# Nanobody recognition of a phage head-tail connector protein

The target is a phage head-tail connector protein, with the sequence: MDMIELFKASVPEENSEELIMQYLDTAQSIILAHRFPFGTDRTEVEPQYKGLQLRIAIDLYNKRGAEGEKAHSENGVSRTYESSWVSQQLLDEIVPKAEVL

The starting nanobody, numbered sequentially rather than by an antibody scheme, is: QVQLVESGGGLVQPGGSLRLSCAASGSIEGMINVGWYRQAPGEQRESVASMNENGITNYADSVKGRFTISRDNAKNTVALQMNSLKPEDTAVYYCHALQDYDYEFHHYWGQGTQVTVSS

The predicted pose of the binder on its target:
């Protein structure tokens, strides 16, 4: 079962795979930023963070109505998610690491 | 490893109610998600109700307002209260749990319980 299907299990009302991918990509970016605070050329989270990626994506989705979330699905509208919209408990699971360049 | 066993299915008239129960052989508290799927004959299995690790619930539009998922961590049970049942709710209902450990997603499924809504 891929990540899109796992997301749909937790959010039965959402049928847009494009929107689901946006939440999953946003969650990945948040993890990479907290995991590698001095930068990384990685485009994907490490295998041990795939579970957290799903949980953060679902957390973002569940909070989507808090501030201007309504505009995220409309054509031409930019969307920005701040890590402050993610539960601190989830962010605390990310262990910072310095990459050797 | 967790085993899931559903109960509470049966035959009911339109407008009636049923309560499904899912007993888990182990703790469900740490699951990423617990929920209910259904599958009608010739259809794909679909998620209808879910509860995440923080107790946040989500429902398919077709059941919203009529179905309620609940969880009892002390008893390791998940329940689905189904009210205002319609013939289109006729399906086999499956309990499902999703766990993330050892860098893998682990899926647990019950055997299913039949719900039939017929006049």
């Amino acid at each position: 079962m891929d990540m899109i299907e796992l997301f749909k299990a937790s959010v039965p009302e959402e049928n847009s795979e494009e929107l689901i991918m946006q939440y999953l990509d946003t969650a990945q970016s948040i993890i990479l930023a907290h995991r590698f605070p001095f930068g990384t050329d990685r485009t994907e989270v490490e295998p041990q963070y795939k579970g957290l990626q799903l949980r953060i994506a679902i957390d973002l989705y569940n909070k989507r109505g808090a501030e201007g979330e309504k505009a995220h699905s409309e054509n031409g509208v930019s969307r920005t998610y701040e890590s402050s919209w993610v539960s601190q408990q989830l962010l605390d699971e990310i262990v910072p690491k310095a990459e050797v360049l | 490893q967790v085993q899931l066993v559903e109960s509470g299915g049966g035959l009911v008239q339109p407008g009636g109610s049923l309560r499904l129960s899912c007993a888990a052989s182990g703790s469900i508290e740490g699951m990423i998600n617990v929920g209910w799927y259904r599958q009608a004959p010739g259809e794909q299995r679909e998620s209808v109700a879910s509860m995440n690790e923080n107790g946040i619930t989500n429902y398919a539009d077709s059941v919203k307002g009529r179905f309620t998922i609940s969880r009892d961590n002390a008893k390791n049970t998940v329940a689905l209260q189904m009210n205002s049942l319609k013939p289109e709710d006729t399906a086999v209902y499956y309990c499902h749990a999703l766990q993330d450990y050892d860098y893998e997603f682990h899926h647990y499924w019950g055997q299913g319980t039949q719900v039939t809504v017929s006049s």

All structures and outcomes reported here are computed, so the effects are plausible predictions that no measurement has verified.

## The binder loops near target Gln48 and Arg55

With Tyr103Arg in the binder's CDR3, the modelled interface deteriorates sharply. The tyrosine rests against target Gln48, whereas the arginine variant cannot be placed reliably on the target. A flexible, charged chain may be a poor substitute for a flat ring here. The starting design remains the baseline, the design that is edited and used for comparison until a variant betters it.

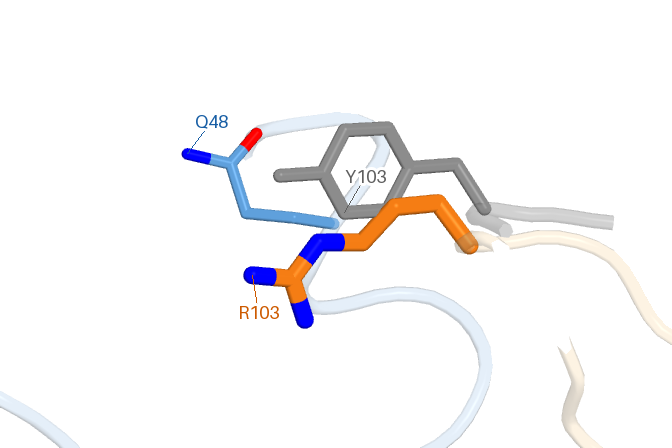
Tyr103Arg, laid onto the baseline pose beside target Gln48, with the old side chain in gray, the new one in orange and the target in blue. The close-ups each come from a single predicted structure, whose polar contacts are dashed; the text goes by what most predictions agree on, which may be fewer bonds.

The variant Ile32Leu + Glu53Gly + Leu98Tyr + Asp100Ile also makes the modelled interface deteriorate severely. In the baseline, binder Ile32 and Glu53 meet target Arg55, the latter through a salt bridge, while Leu98 touches target Leu6 and Asp100 touches target Gly51. Removing both acids near an arginine could be costly, but the variant has no dependable pose and the replacements cannot be judged separately.

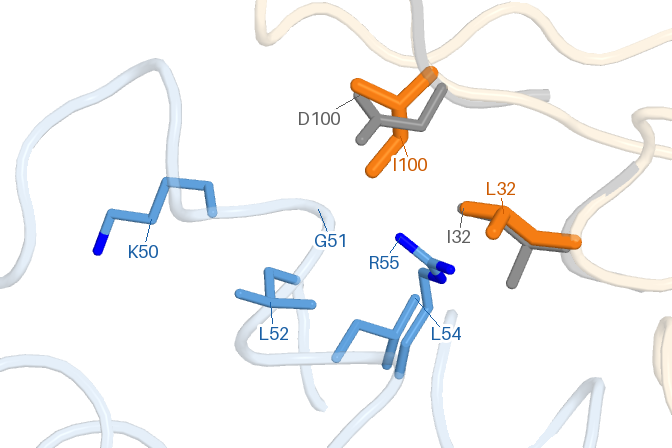
Asp100Ile and Ile32Leu on the baseline pose, with target Gly51, Leu54 and Arg55.

Gly30Ser, in CDR1, brings another large deterioration. Binder Gly30 has no persistent contact with the target, so contacts do not explain why the complex becomes uncertain. The loop may need a backbone conformation that glycine adopts more easily.

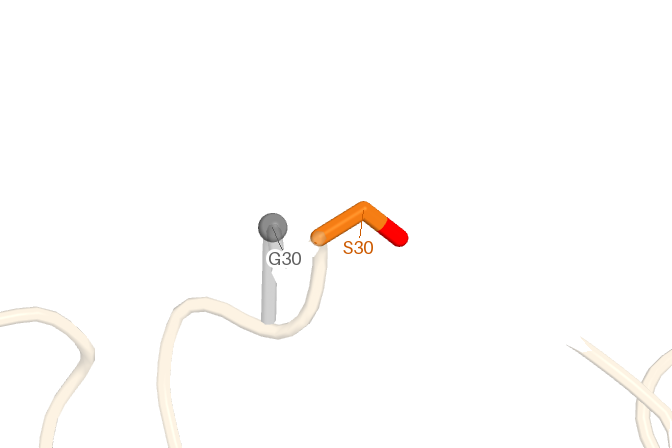
Gly30Ser on the baseline pose, with no target residue near enough to draw.

Under Glu53Leu + Tyr59Asn + Leu98Tyr + Asp100Arg, the modelled interface deteriorates, though less drastically. The acid that pairs with target Arg55 is removed and a positive charge is introduced nearby, while binder Tyr59 only grazes target Pro12 and Glu13 to begin with. Charge repulsion is a possible cause, but no trustworthy pose is available to support it.

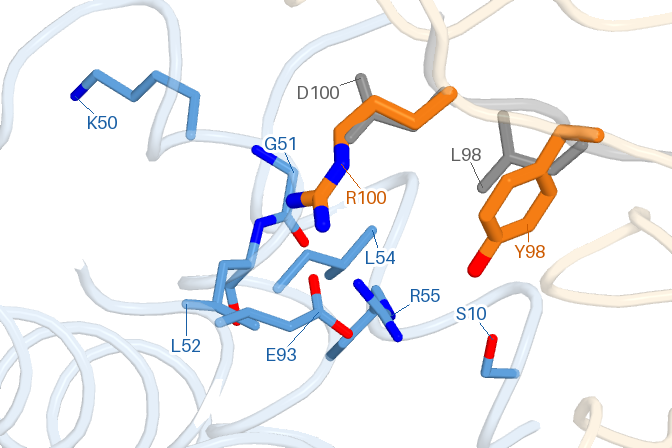
Leu98Tyr and Asp100Arg on the baseline pose, with target residues including Ser10, Gly51 and Arg55.

For Glu53Asp + Tyr59Trp + Tyr103Leu + Phe105Tyr, the deterioration is severe and the binding arrangement is unresolved. Baseline Phe105 lies among target Met3, Leu6, Lys50, Gly51 and Leu54, a largely nonpolar patch where an added hydroxyl may lack a partner. The shorter acid at binder position 53 or the loss of the ring at 103 could equally contribute. None of the replacements so far is retained.

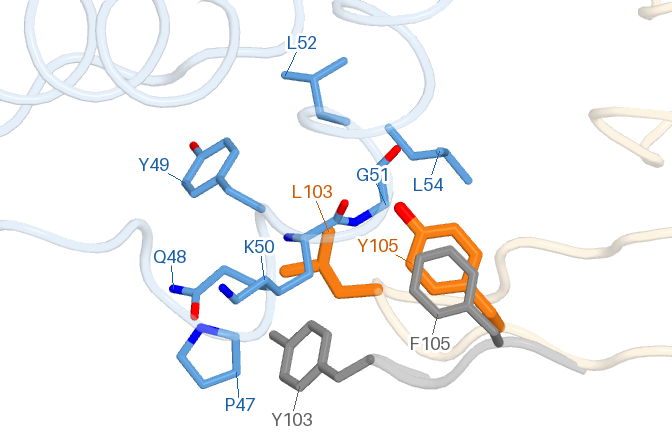
Phe105Tyr and Tyr103Leu on the baseline pose, with target residues including Gln48, Lys50, Gly51 and Leu54.

## CDR1 and CDR2 around target Ser10 and Ile58

With Asn52Ile in CDR2, the modelled interface improves. The asparagine only brushes target Ile58 and Asn62, but the isoleucine settles against Ile58, and binder Ile32 gains contact with target Leu54. A nonpolar side chain probably covers this hydrophobic stretch of helix better than an amide can. The variant becomes the baseline.

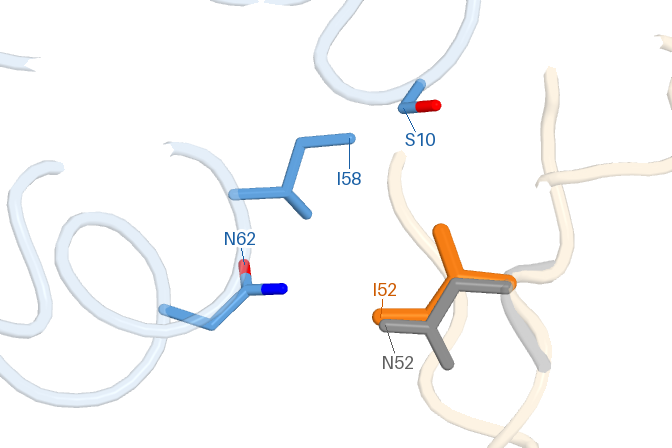
Asn52Ile with target Ser10, Ile58 and Asn62.

The modelled interface improves again with Asn33Thr in CDR1. In the current baseline the asparagine meets target Ser10 only through a hydrogen bond. Threonine keeps that bond and adds close packing against the serine, while binder Ser50 gains contact with target Pro12. A hydroxyl and a methyl group on one short side chain appear to suit this site, and Thr33 is carried forward.

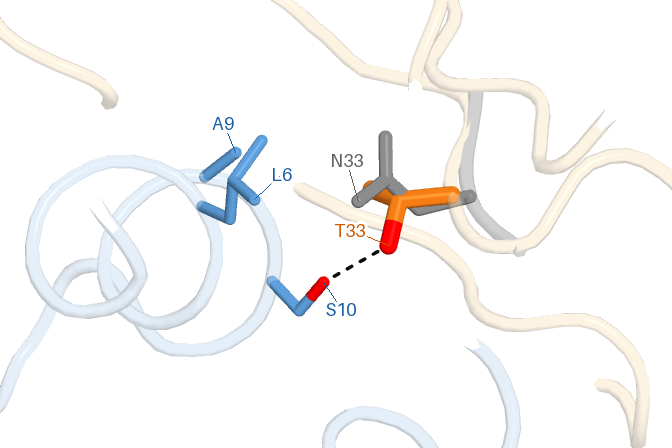
Asn33Thr with target Leu6, Ala9 and Ser10.

Ile52Leu causes the modelled interface to deteriorate. Leucine still reaches target Ile58, but binder Ser50 loses its contact with target Pro12, and binder Asn58 its hydrogen bond to target Asn62. Since the two side chains are isomers, shape presumably matters as well as hydrophobicity: branching farther from the backbone may disturb the seating of CDR2. Ile52 stays.

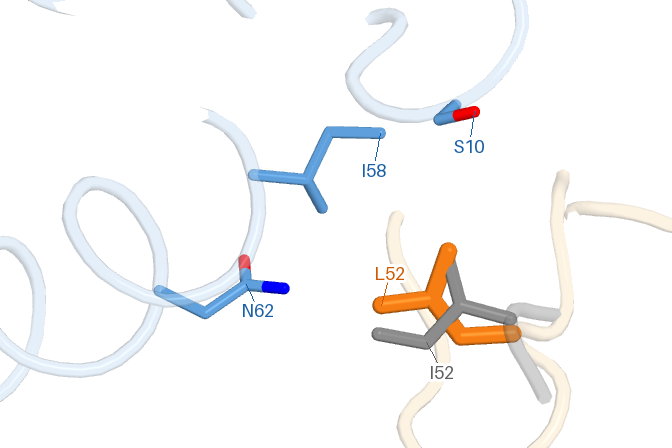
Ile52Leu with target Ser10, Ile58 and Asn62.

A large deterioration follows Ile52Ala + Glu53Pro + His96Asn + Tyr103Phe. These replacements shorten the side chain facing target Ile58, remove the acid paired with target Arg55, alter a marginal contact with target Ala9 and strip the hydroxyl from the ring beside target Gln48. Proline may also constrain CDR2 unfavorably. The variant's placement is too uncertain to distinguish these explanations, and it is discarded.

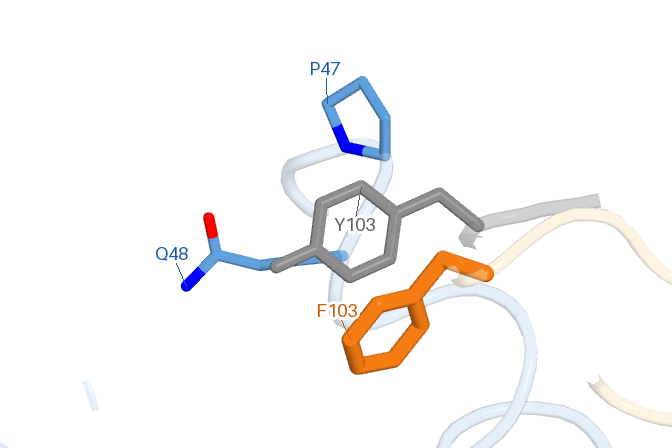
Tyr103Phe on the baseline pose, with target Pro47 and Gln48.

When Ile32Tyr is made alone, the modelled interface deteriorates. Isoleucine contacts target Leu54 and Arg55, whereas the larger ring contacts Arg55 and Ile58. Binder Asp100 gains a salt bridge to Arg55 but leaves target Gly51, binder Ile52 separates from Ile58, and binder Phe105 loses target Met3. In this background the ring seems to displace more useful packing than it supplies, and the baseline keeps Ile32.

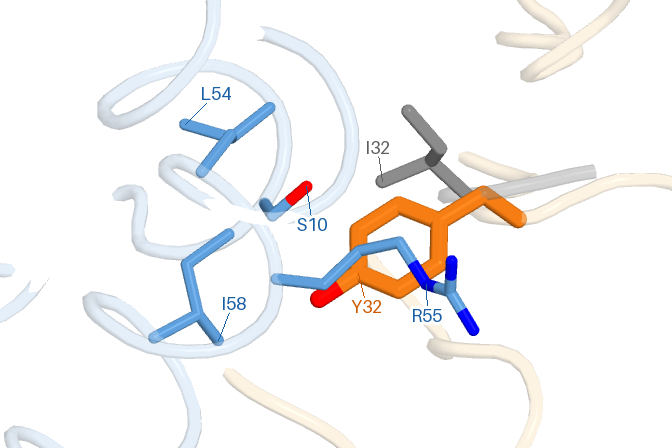
Ile32Tyr with target Ser10, Leu54, Arg55 and Ile58.

## CDR3 and its neighbors across the target helices

Phe105Arg makes the modelled interface deteriorate greatly. The phenylalanine spans target Met3, Leu6, Lys50, Gly51 and Leu54, and with arginine in its place no credible complex emerges. The likely penalty is the burial of a positive charge against nonpolar side chains and next to a lysine. Phe105 is kept.

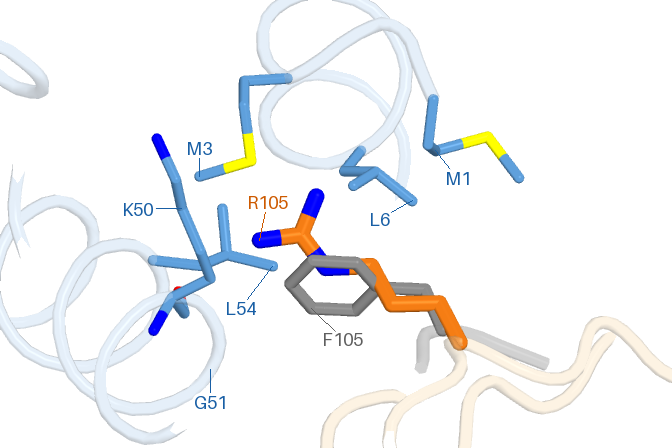
Phe105Arg on the baseline pose, with target residues including Met3, Leu6, Lys50 and Leu54.

With Asp102Gly, the modelled interface deteriorates. The aspartate has no lasting target contact, and the glycine comes only marginally close to target Pro47 and Gln48. Binder Tyr103 gains contact with Pro47, while binder Asp100 loses target Gly51. The effect is probably indirect, with glycine loosening or shifting CDR3, and it is not adopted.

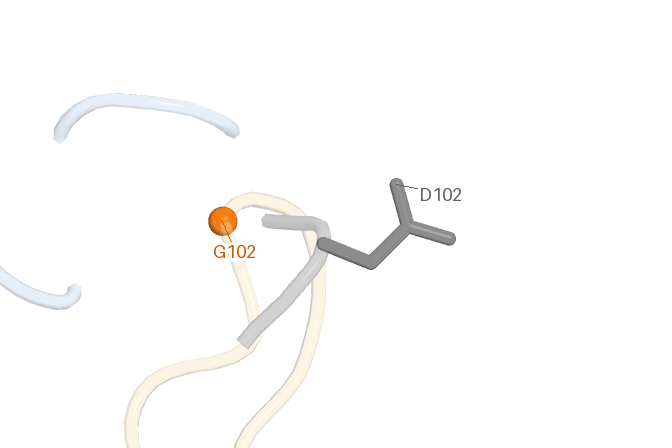
Asp102Gly, with the earlier binder laid onto the new pose and no target residue near enough to draw.

With Ile32Tyr + Ile56Thr + Leu98Tyr + His107Gln, the modelled interface improves. Binder Leu98 touches only target Leu6, whereas Tyr98 lies against Leu6, Ala9 and Leu54 and hydrogen bonds to both Ser10 and the Leu6 backbone. Binder Tyr32 again meets target Arg55 and Ile58, Thr56 preserves the contact with target Asn62, and Gln107 touches target Leu6 where the histidine touched Met1.

Elsewhere, the salt bridge to target Arg55 passes from binder Glu53 to Asp100, and binder Ser47 gains a hydrogen bond to the backbone of target Lys8. Binder Ile52 leaves target Ile58, and binder Asn58 leaves target Glu13. Tyr98 makes the richest new contacts, although this variant cannot apportion the credit. All four replacements enter the baseline, including one that is unfavorable alone.

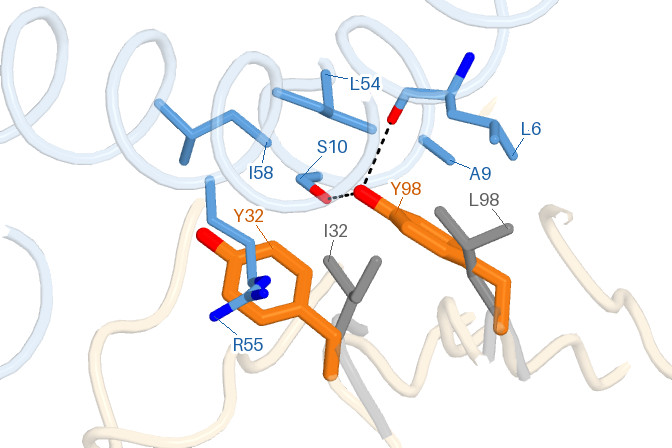
Leu98Tyr and Ile32Tyr with target Leu6, Ala9, Ser10, Leu54, Arg55 and Ile58.

Tyr32Ile + Thr33Ser + Tyr98Leu + Asp102Asn leaves the modelled interface essentially unchanged in quality. Binder Leu98 retains only target Leu6, Ser33 keeps the hydrogen bond to target Ser10 without the packing, and Asn102 remains out of steady contact. The bond from binder Ser47 to target Lys8 is also lost. However, binder Ile32 regains target Leu54, Ile52 returns to target Ile58, Asn58 returns to target Glu13, and Glu53 takes back the salt bridge from Asp100. The two arrangements appear comparable, and the baseline stands.

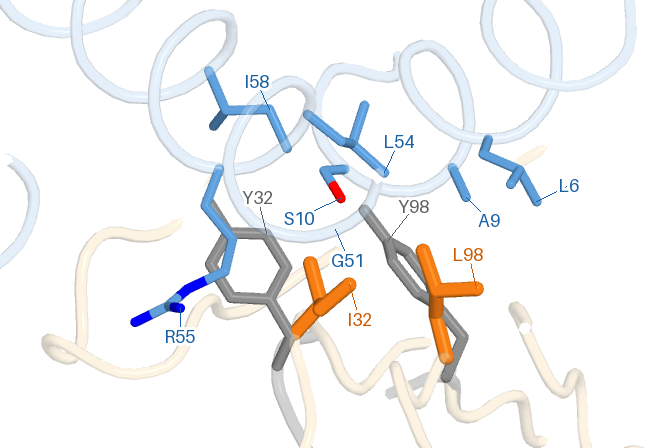
Tyr98Leu and Tyr32Ile with target residues including Leu6, Ser10, Leu54, Arg55 and Ile58.

## Binder position 98 and the surface around target Ser10

On Tyr98Ser, the modelled interface deteriorates markedly. Serine sustains none of the tyrosine's contacts with target Leu6, Ala9, Ser10 and Leu54. Binder Asp100 and Phe105 gain packing against target Arg55, but Phe105 loses target Met3 and binder Ser47 loses its bond to target Lys8. A hydroxyl evidently achieves little without the ring that carries it to its partners.

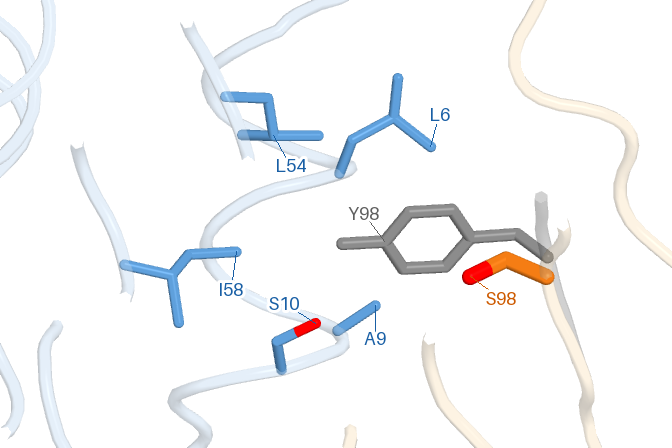
Tyr98Ser with target Leu6, Ala9, Ser10, Leu54 and Ile58.

Tyr98Leu alone also makes the modelled interface deteriorate, by less than serine does. Leucine holds on to target Leu6 but forms no hydrogen bonds, and binder Phe105 again loses target Met3, although binder Asn58 regains target Glu13. This isolates a contribution from Tyr98 in the present background. It also suggests that the accompanying replacements, perhaps Tyr32Ile, offset the same loss in the earlier combination.

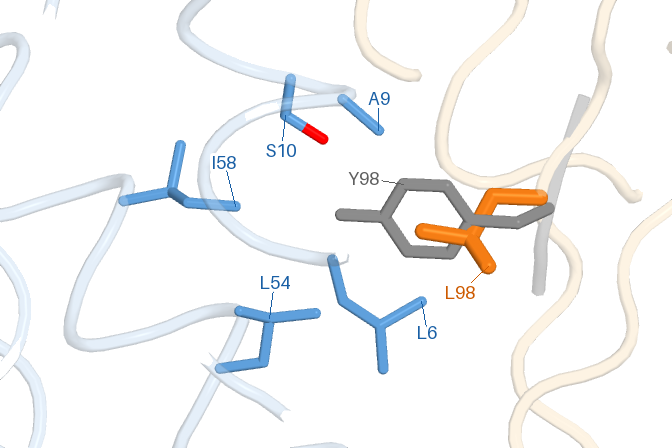
Tyr98Leu with target Leu6, Ala9, Ser10, Leu54 and Ile58.

The deterioration is large for Ser50Thr + Ile52Arg + Asn58Met + Asp100Leu. In the baseline, binder Ser50 and Asn58 hydrogen bond to the backbone of target Ser10, Ile52 now rests against that serine, and Asp100 pairs with target Arg55. Crowding around Ser10 and the loss of polar partners are both plausible causes, but the variant yields no reliable pose and is set aside.

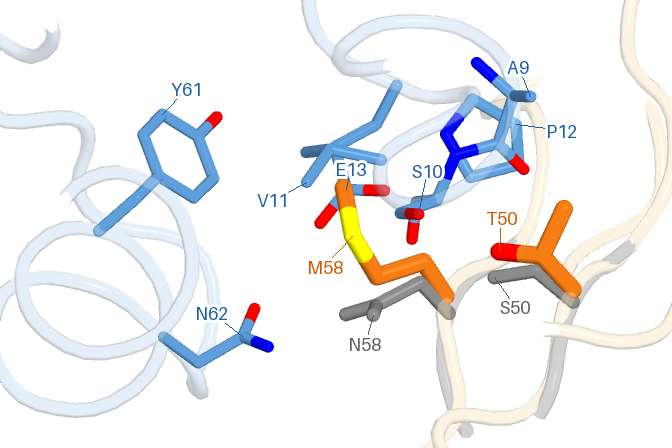
Ser50Thr and Asn58Met on the baseline pose, with target residues including Ser10, Pro12, Glu13 and Asn62.

With Tyr98Asp, the modelled interface deteriorates steeply. The tyrosine's packing and hydrogen bonds give way to a complex that cannot be positioned with any certainty. Aspartate is probably too short to fill the site, and its charge would be poorly accommodated between target Leu6 and Leu54. Tyr98 remains in the baseline.

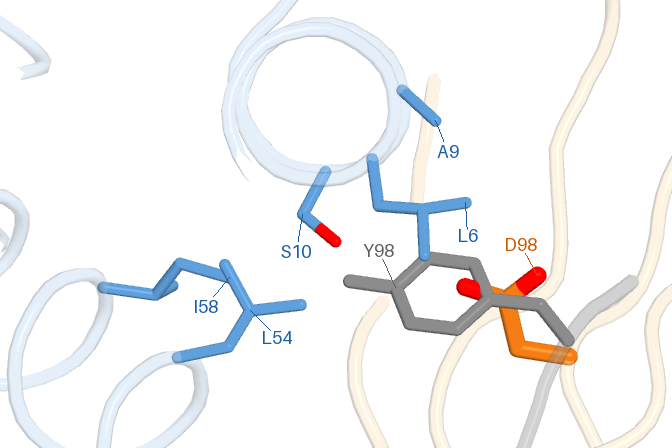
Tyr98Asp on the baseline pose, with target Leu6, Ala9, Ser10, Leu54 and Ile58.

Ile52Ser + Tyr59Ser + Tyr98Leu + Phe105Tyr likewise produces a severe deterioration, with no well-defined pose. It shrinks the side chain beside target Ser10, removes a ring that skims target Pro12 and Glu13, gives up the hydrogen bonds of binder Tyr98 and adds a hydroxyl near target Met3, Leu6 and Leu54. Only Tyr98Leu is shown to be unfavorable alone, and its milder effect suggests that the others add to the damage. The baseline is unchanged.

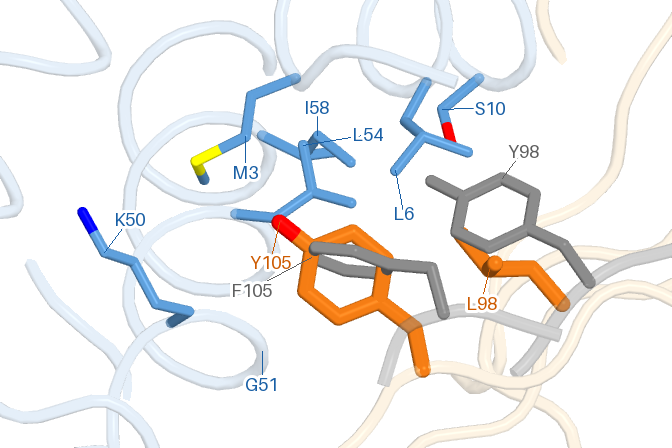
Phe105Tyr and Tyr98Leu with target residues including Met3, Leu6, Ser10 and Leu54.

## The interface as a whole

The best design carries Ile32Tyr + Asn33Thr + Asn52Ile + Ile56Thr + Leu98Tyr + His107Gln. Its modelled interface is greatly improved over that of the starting design and is predicted with confidence.

Its sequence is: QVQLVESGGGLVQPGGSLRLSCAASGSIEGMYTVGWYRQAPGEQRESVASMIENGTTNYADSVKGRFTISRDNAKNTVALQMNSLKPEDTAVYYCHAYQDYDYEFHQYWGQGTQVTVSS

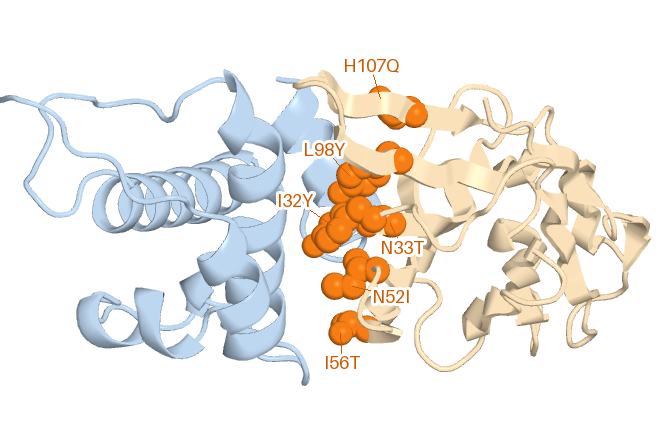
The final complex, with the target in pale blue, the binder in pale orange and side chains that differ from the start as orange spheres.

The predictions favor aromatic side chains over the nonpolar patch around target Leu6 and Leu54. Binder position 105 is well served by phenylalanine, and position 98 by tyrosine, which combines packing with hydrogen bonds to target Ser10 and the Leu6 backbone. Tyr98 does not rescue every combination, but in the final background leucine, serine and aspartate are all inferior to it.

Around target Ser10, the predictions favor compact polar residues: threonine at binder position 33, with Ser47, Ser50 and Asn58 bonding to the target backbone between Lys8 and Ser10. Binder position 52 prefers isoleucine to either asparagine or leucine. Target Arg55 is paired with an acid in the leading designs, either binder Glu53 or Asp100. Tyrosine at binder position 32 depends on its context, and the separate value of Thr56 and Gln107 is untested.

The changes to avoid, on these predictions, are arginine at binder positions 103 and 105, a small or acidic residue at 98, and Gly30Ser or Asp102Gly, which probably act through loop shape rather than direct contact.